Scientist: The target is a GYD domain protein from bacteria, possibly one domain of a longer chain. Its sequence: MTKYLIQGTYTADGAKGLLAGGGSTRRQIVGDLVAQLGGSMEAFYFAFGESDVFAIVDVPDAATMTAIALTVGGSGAVAIETTVLITPEEVDAASGIAVNYTPPGG
The starting binder is a 92-residue minibinder. Its sequence: SMSYEEARKLVEEMFEEARKEGIPVEKFDFEEIVEKVYKGIGSKVTLKEDGEEINFIVLAIKEDEEYIYILAAYEKNGKYIPYVAKVKKKNH

A model of the two together, with the target as the first chain:
């Protein structure tokens, strides 16, 4: 399972649809899509700022994340960006890996 | 901006790739998708991973009971490259 941050920015038409359909309904729709494709949604929040919506999902692989992002963004209501997340524990595991590196002559 | 001939060629490649992946291309309107590509109309999705940014334009999505079908493209080195997906649903 790989964790992703999803950031979205609504179009004007997308924002109108959100207000008409409701924020809790949108959360349910996205959560159901993620679950349908074998993942789980950990967080879903609307925000003020550069991004309008944030979600955190756990999904089987990058292909699943791509499919979710293209399906949600492809509806035309929201522009989507995704970012791979790593846990502090995964950082700890990487810190234990020995690295052998020789810088170029200088 | 892309010429109409370039847009049409991209969509022809996209449909050929879709056929290879077993995507039912008859569910999609070829001329509609060419128009979207030519006009630069499409839903934008950005994937950021390992310092890489991939900018997709989603042109069409269809589904049936078992699959979600996606026709898209992304830009690399000033050229659009087709991206097609056939994604199996878990609760079939």
């Amino acid at each position: 399972m790989t964790k992703y941050l999803i950031q979205g920015t609504y179009t004007a038409d997308g924002a109108k649809g959100l207000l008409a359909g409701g924020g809790s309904t949108r959360r349910q729709i996205v959560g159901d899509l993620v679950a349908q494709l074998g993942g789980s949604m950990e967080a879903f929040y609307f925000a003020f700022g550069e991004s309008d919506v944030f979600a955190i999902v756990d999904v089987p692989d990058a292909a699943t994340m791509t499919a979710i992002a293209l399906t949600v963004g492809g509806s035309g209501a929201v522009a989507i960006e995704t970012t791979v997340l790593i846990t502090p524990e995964e950082v700890d595991a990487a810190s234990g890996i020995a690295v052998n590196y020789t810088p170029p002559g200088g | 901006s892309m010429s109409y001939e370039e847009a049409r060629k991209l969509v022809e490649e996209m449909f050929e790739e879709a056929r290879k992946e077993g995507i039912p291309v008859e569910k999609f309107d070829f001329e509609e998708i060419v128009e979207k590509v030519y006009k630069g109309i499409g839903s934008k999705v950005t994937l950021k991973e390992d310092g890489e940014e991939i900018n997709f334009i989603v042109l069409a999505i269809k589904e049936d009971e078992e699959y979600i079908y996606i026709l898209a493209a992304y830009e690399k080195n000033g050229k659009y490259i087709p991206y097609v997906a056939k994604v199996k649903k878990k609760n079939h």
Where does the binder sit?

Colleague: Its strands lie against two parts of the target: a helical face that includes L37, T66, A67, L70, T71 and G74, and the strand from V78 to V84. Binder strand 1 runs along that target strand, pairing backbone to backbone, while strands 2, 3 and 4 mostly cover the helices. Everything here, contacts and rankings alike, is inferred from a structure prediction model's own scoring of the interface; nothing is measured.

Scientist: Start with V45M. V45, on binder strand 1, nestles among the target's A69, L70, G73 and I80. Rank the variant against the starting design: which binds the target more strongly?

Colleague: The starting design is predicted to bind more strongly, so it stays. M45 has no well-defined position in the model. Methionine is longer and more flexible than valine, so it may simply suit this small greasy patch less well.

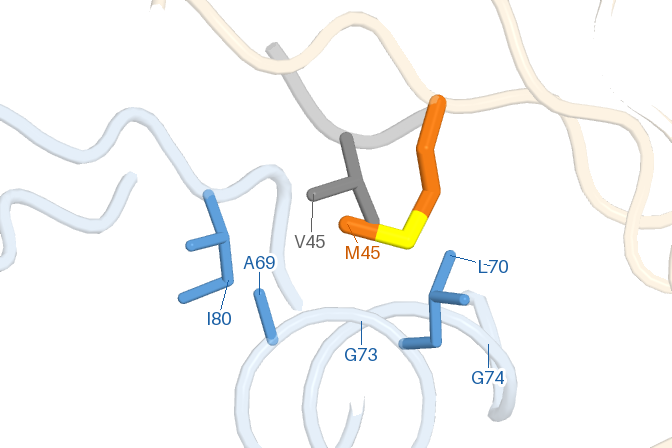
V45M in close-up, with the old side chain in gray, the new one in orange and target residues A69, L70, G73, G74 and I80 in blue. Throughout, dashed lines are the polar contacts of just the one model drawn; the discussion ignores those that don't recur across predictions.

Scientist: Next, V87L on strand 4. V87 rests against the target's A67. Does this variant retain less affinity than the best design so far?

Colleague: No, it is predicted to retain about the same, and V87 stays. L87 still meets A67. Both side chains are greasy and similar in size, which probably explains the tie.

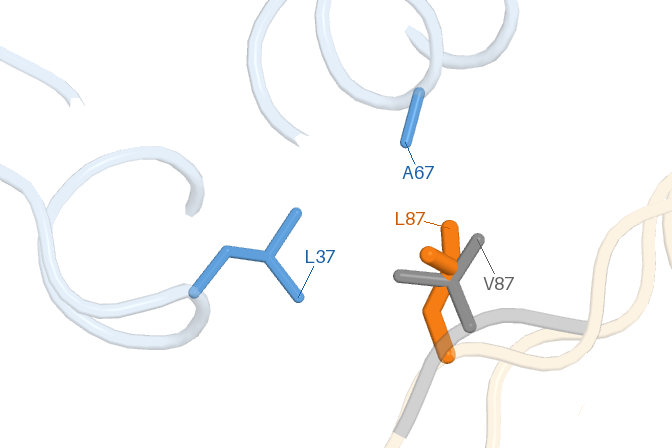
V87L in close-up, with target residues L37 and A67.

Scientist: K88I, also on strand 4. K88 only grazes the target's L37. True or false: this mutation changes binding very little?

Colleague: True, by the prediction; K88 is kept. I88 makes the same faint contact with L37. Even swapping a charge for a greasy side chain seems to matter little where so little touches.

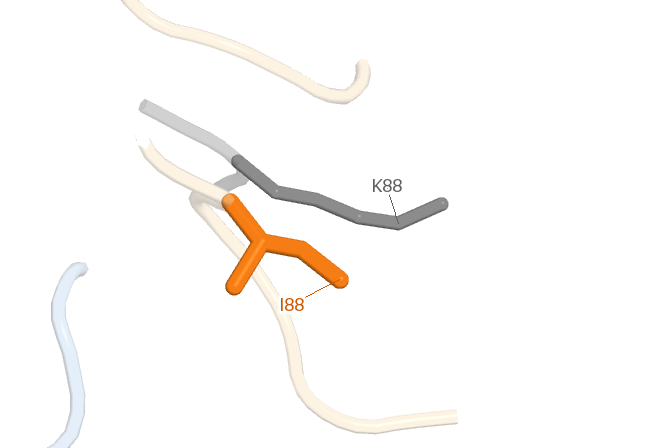
K88I in close-up, where no target residue is near enough to be drawn.

Scientist: Now I70L on strand 3. I70 sits against the target's L70, which happens to share its number. Is the variant predicted to be the better binder?

Colleague: No, it is predicted to be comparable, so the binder keeps I70. The new leucine covers the target's L70 and also reaches A67. The two side chains are isomers, equally greasy, so a near-tie is unsurprising.

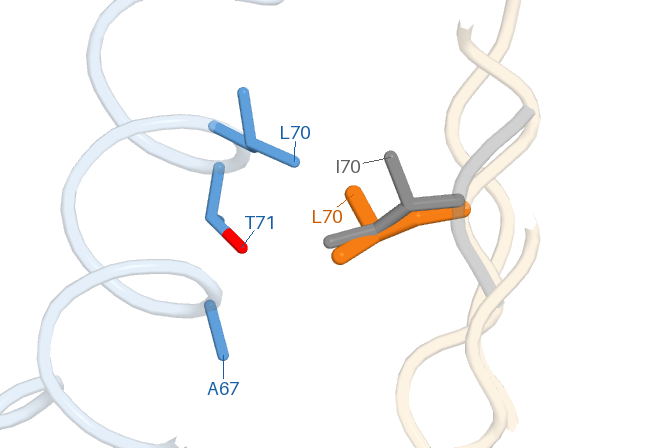
I70L in close-up, with target residues A67, L70 and T71.

Scientist: Two mutations together: K89N and K90H, in the loop after strand 4. Both lysines lie against the target's Q36, and K90 also pairs with it backbone to backbone. If the binder carried both, would binding get stronger?

Colleague: No, it is predicted to stay about the same, and both lysines remain. N89 gains a hydrogen bond to Q36, while H90 keeps the backbone pairing and extends to L37 and G38. The contacts look richer, yet they don't explain why no gain follows.

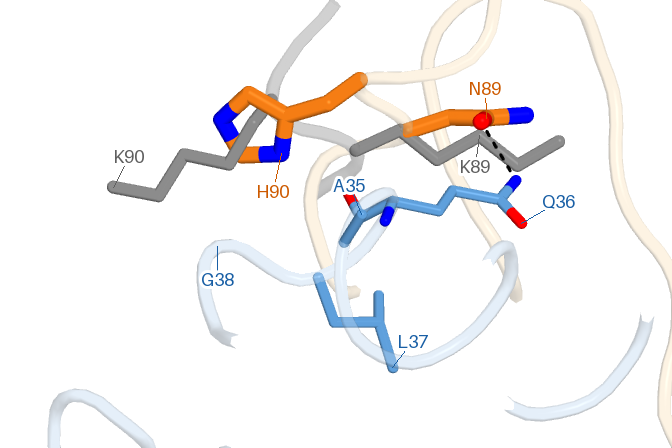
K89N and K90H in close-up, with target residues A35, Q36, L37 and G38.

Scientist: Another pair, on strand 1: S43G and K48H. The S43 side chain hydrogen-bonds to the backbone of the target's G73 and G76 and touches G74. K48 forms a salt bridge with E81 and pairs its backbone with T82. What's the verdict?

Colleague: Favorable: stronger binding is predicted, and the variant becomes the best design so far. G43 keeps only light contact with the three glycines. H48 hydrogen-bonds to E81 and keeps the backbone pairing with T82. On paper the contacts look poorer, so they don't explain the gain, and the two mutations can't be credited separately.

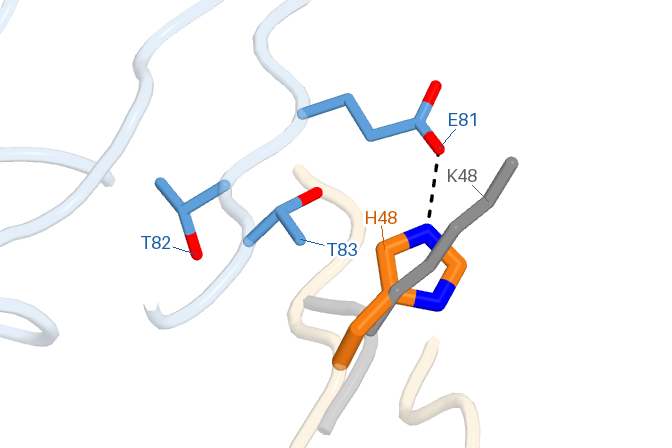
K48H in close-up, with target residues E81, T82 and T83.

Scientist: From that design, K44H. K44's contact is through its backbone, paired with that of the target's I80. Rank the two: which binds more strongly?

Colleague: Neither; they are predicted to be equivalent, and K44 stays. H44 keeps the same backbone pairing. Since the side chain isn't what makes the contact, changing it probably costs little.

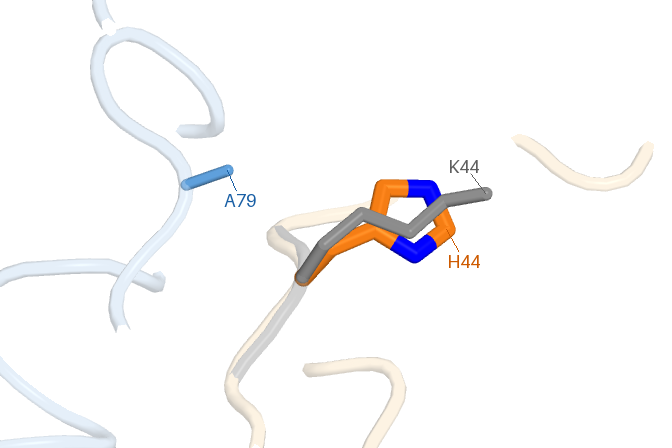
K44H in close-up, with target residue A79.

Scientist: Back to position 43, with G43Q. G43 lightly touches the target's G73, G74 and G76. Does the variant retain less affinity than the best design so far?

Colleague: Yes, it is predicted to retain less, so G43 stays. Q43 lies more fully against all three glycines, and the binder's I70 reaches A67, but K44 loses its backbone pairing with I80. The larger side chain may be crowding the start of the strand.

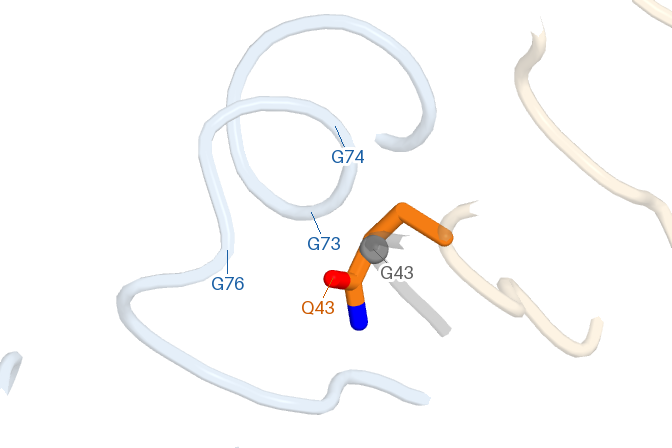
G43Q in close-up, with target residues G73, G74 and G76.

Scientist: L47F, in the middle of strand 1. L47 covers the target's T66 and T82. True or false: the change makes very little difference?

Colleague: False; binding is predicted to deteriorate, and L47 is kept. F47 touches more of the target, namely M65, T66, A69 and T82, and I70 again gains A67. More contact hasn't meant a better prediction; a bulky aromatic ring may be too large for this spot.

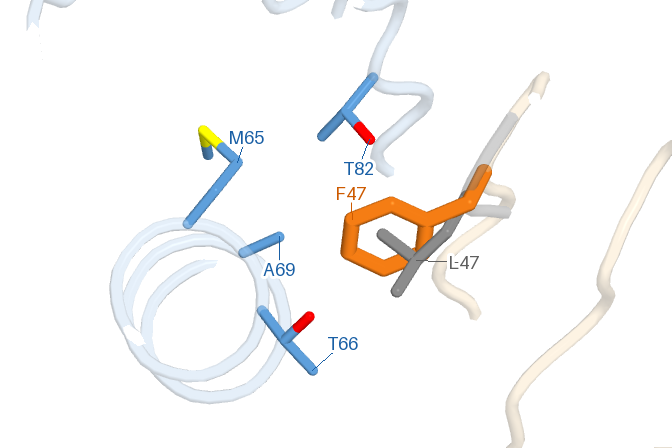
L47F in close-up, with target residues M65, T66, A69 and T82.

Scientist: Same position, opposite direction: L47Q, which gives up the greasy cover over T66 and T82. Is it predicted to be the better binder?

Colleague: Yes, better, and it becomes the best design so far. Q47 hydrogen-bonds to T66. Nearby, H48 adds a backbone pairing with V84 and I70 picks up A67, though V45 loses G73. A polar side chain plausibly suits a threonine neighbor better than a greasy one does.

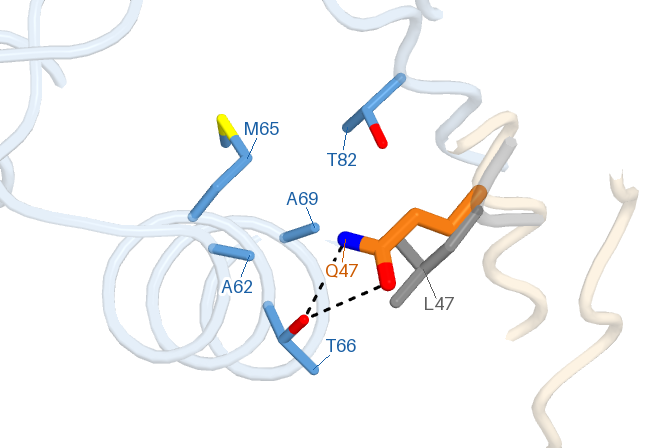
L47Q in close-up, with target residues A62, M65, T66, A69 and T82.

Scientist: On that design, F56Y together with A72L. F56, on strand 2, lies against the target's L70; A72, on strand 3, lightly brushes the same residue. If the binder carried both, would binding get stronger?

Colleague: No, it is predicted to weaken, and by a large margin, so neither is carried forward. Y56 and L72 both rest on L70, but Y83 loses its contacts with T66 and L70, and I70 loses A67. Perhaps the larger L72 displaces those neighbors, though this pair alone can't show which mutation is at fault.

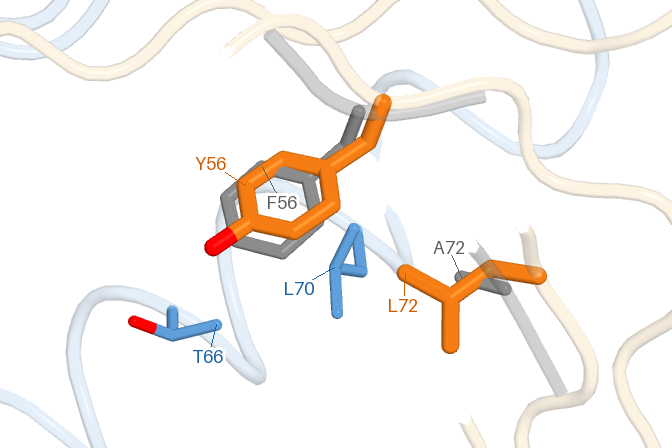
F56Y and A72L in close-up, with target residues T66 and L70.

Scientist: I68V on strand 3. I68 sits against the target's L37. What's the verdict?

Colleague: Unfavorable: weaker binding is predicted, and I68 stays. V68 no longer covers L37 and only skims T71. Valine is one carbon shorter, which probably leaves L37 out of reach.

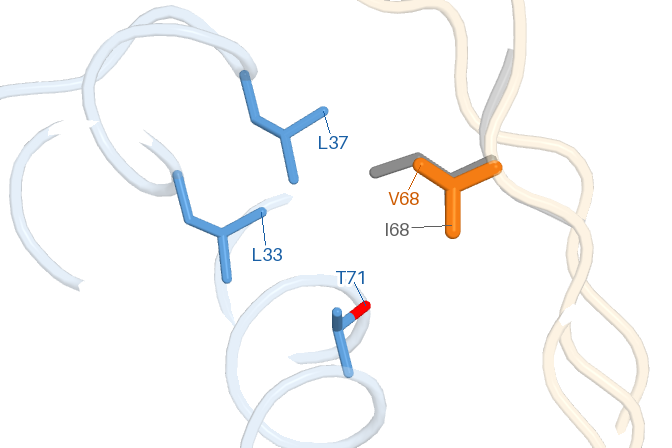
I68V in close-up, with target residues L33, L37 and T71.

Scientist: Now G43A with Q47L, the second restoring the original leucine. G43 lightly touches G73, G74 and G76 on the target, and Q47 holds its hydrogen bond to T66. Which ranks higher, this variant or the best design so far?

Colleague: The best design so far, by a wide predicted margin, so G43 and Q47 remain. A43 presses on G74 and L47 covers T66 and T82 again, but H48 loses both its hydrogen bond to E81 and its backbone pairing with V84. Losing the polar partner for T66 probably contributes, since L47Q alone was favorable; how much A43 adds is unclear.

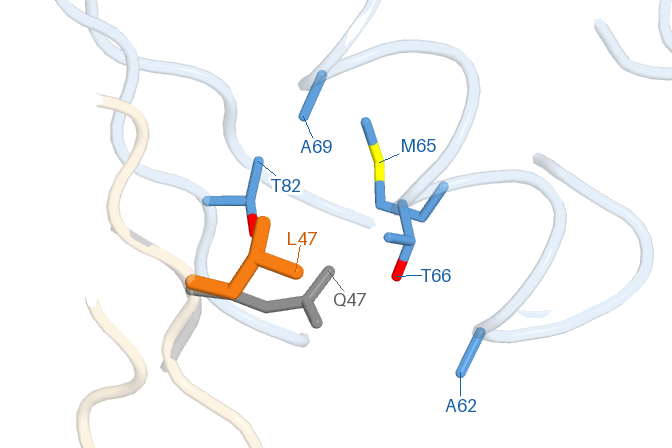
Q47L in close-up, with target residues A62, M65, T66, A69 and T82.

Scientist: I61V on strand 2. I61 rests against the target's T71. Does the variant retain less affinity?

Colleague: No, it is predicted to hold more, and it becomes the best design so far. V61 keeps the contact with T71, and Q47 now lies against T66 as well as bonding to it. The slimmer side chain may fit more comfortably beside T71.

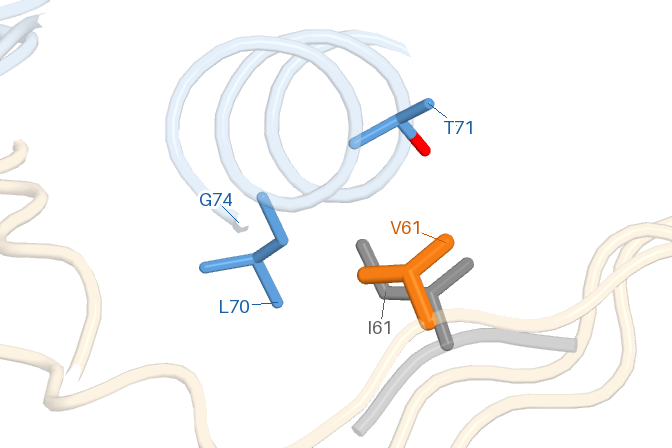
I61V in close-up, with target residues L70, T71 and G74.

Scientist: Now F56Y on its own. F56 covers the target's T66 and L70. True or false: it changes binding very little?

Colleague: True, as predicted; F56 is kept. Y56 covers the same two residues, although Q47 no longer lies against T66. Both side chains are aromatic and nearly the same size. That shifts suspicion for the earlier double mutant's large loss toward A72L, or toward the combination.

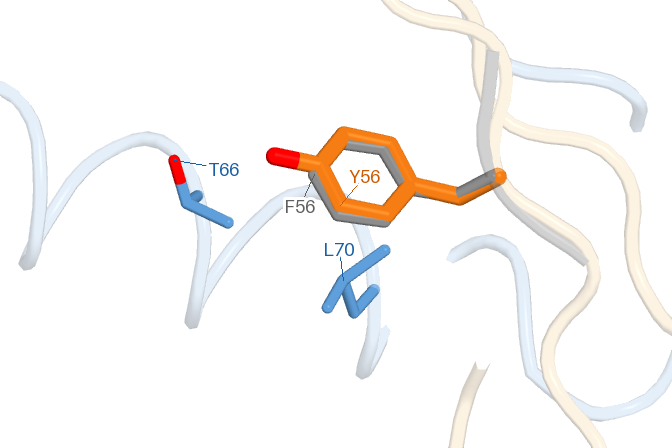
F56Y in close-up, with target residues T66 and L70.

Scientist: E49L with K88P. E49, on strand 1, hydrogen-bonds to the target's Y4 and also touches V84; K88 just grazes Q36 and L37. Is this predicted to be the better binder?

Colleague: No, comparable, so both original residues stay. L49 has no steady contact with the target, P88 grazes the same two residues, and H48 loses T83 and its pairing with V84. The lost contacts would suggest a penalty, and they don't explain the tie.

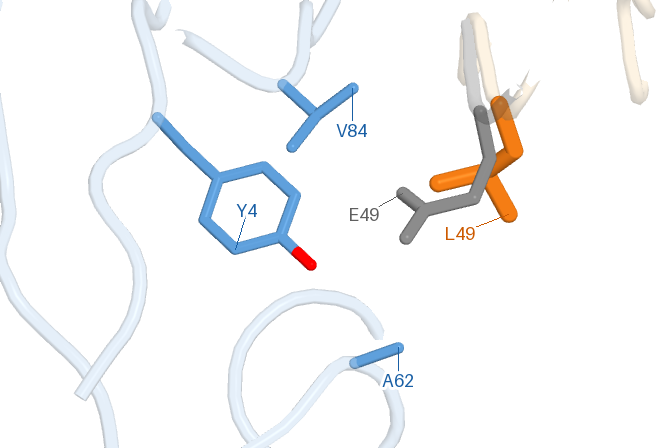
E49L in close-up, with target residues Y4, A62 and V84.

Scientist: I41E, in the loop before strand 1. I41 has no steady contact with the target. Would binding get stronger?

Colleague: No, it is predicted to stay about the same, and I41 stays. E41 doesn't touch the target either, though Q47 loses its contact against T66. A residue this remote probably has little direct influence.

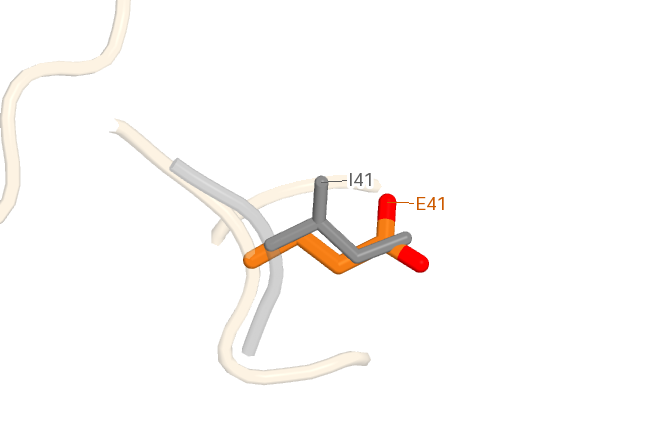
I41E in close-up, where no target residue is near enough to be drawn.

Scientist: V61H, at the position that now holds valine against the target's T71. The verdict?

Colleague: Unfavorable: weaker binding is predicted, and V61 stays. H61 shifts to G74, K90 gains L37, and Q47 again loses its contact against T66. Histidine is larger and more polar than valine, so it is probably a poorer match here.

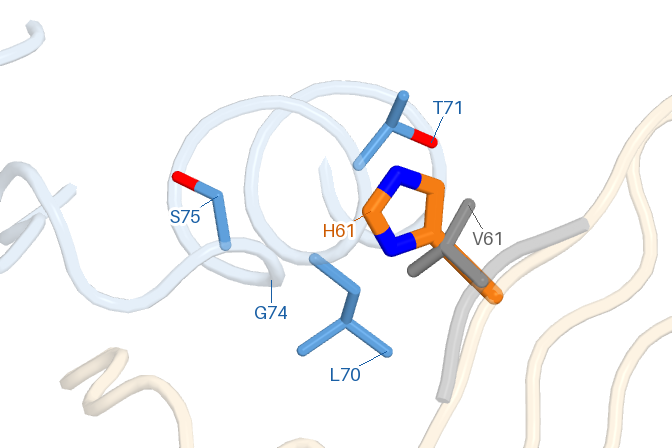
V61H in close-up, with target residues L70, T71, G74 and S75.

Scientist: E49D with I68K. E49 bonds to the target's Y4 and touches V84; I68 covers L37. How does this rank against the best design so far?

Colleague: Far below it, by prediction, so neither is carried forward. D49 loses Y4 and only skims V84. K68 touches L33, L37 and T71, while V87 loses L37. A charged lysine against greasy leucines is a likely problem, but the two changes aren't separated.

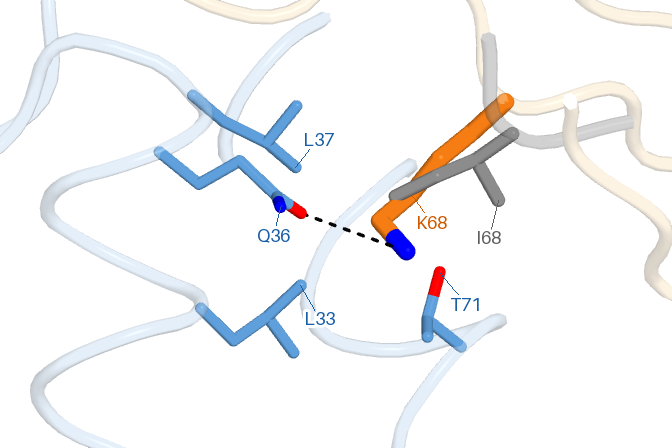
I68K in close-up, with target residues L33, Q36, L37 and T71.

Scientist: So which design is best overall?

Colleague: The one carrying S43G, L47Q, K48H and I61V, predicted to be far better than the start. Its sequence: SMSYEEARKLVEEMFEEARKEGIPVEKFDFEEIVEKVYKGIGGKVTQHEDGEEINFIVLAVKEDEEYIYILAAYEKNGKYIPYVAKVKKKNH

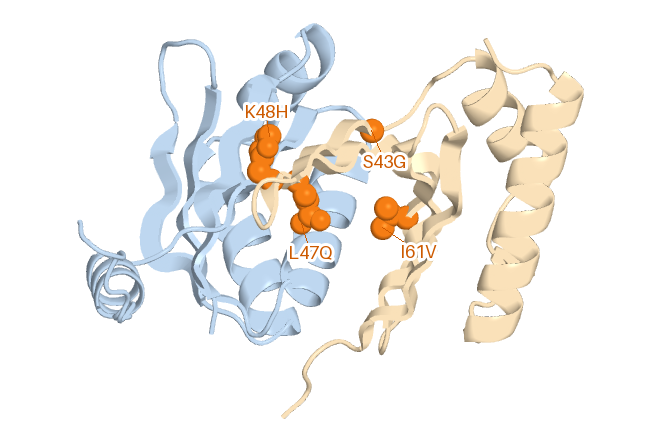
The whole final complex, with the target in pale blue, the binder in pale orange and the side chains that differ from the start as orange spheres.

Scientist: What does this target want from a binder?

Colleague: The predictions favor a first strand that pairs its backbone with I80, T82 and V84 of the target, with a compact, greasy valine at binder position 45 rather than methionine. At 47 they favor glutamine, which can bond to T66, over leucine, and leucine over phenylalanine. At 43 they favor glycine over glutamine; alanine there was tested only alongside Q47L. H48 bonds to E81, but its benefit can't be separated from that of S43G.

Over the helices they favor greasy side chains of the right size: valine at 61, not isoleucine or histidine, and isoleucine at 68, not valine. Lysine at 68 also looks risky, though it came with E49D. Position 56 accepts either phenylalanine or tyrosine, position 70 isoleucine or leucine, and position 87 valine or leucine. Keeping the small A72 seems prudent, with some doubt.

The side chains at 41, 44 and 88 to 90 look tolerant in the changes tried. What to avoid is bulk at 43 and 47, and judging a mutation by how much it touches: Q43 and F47 both gain contact and are still predicted to bind less well.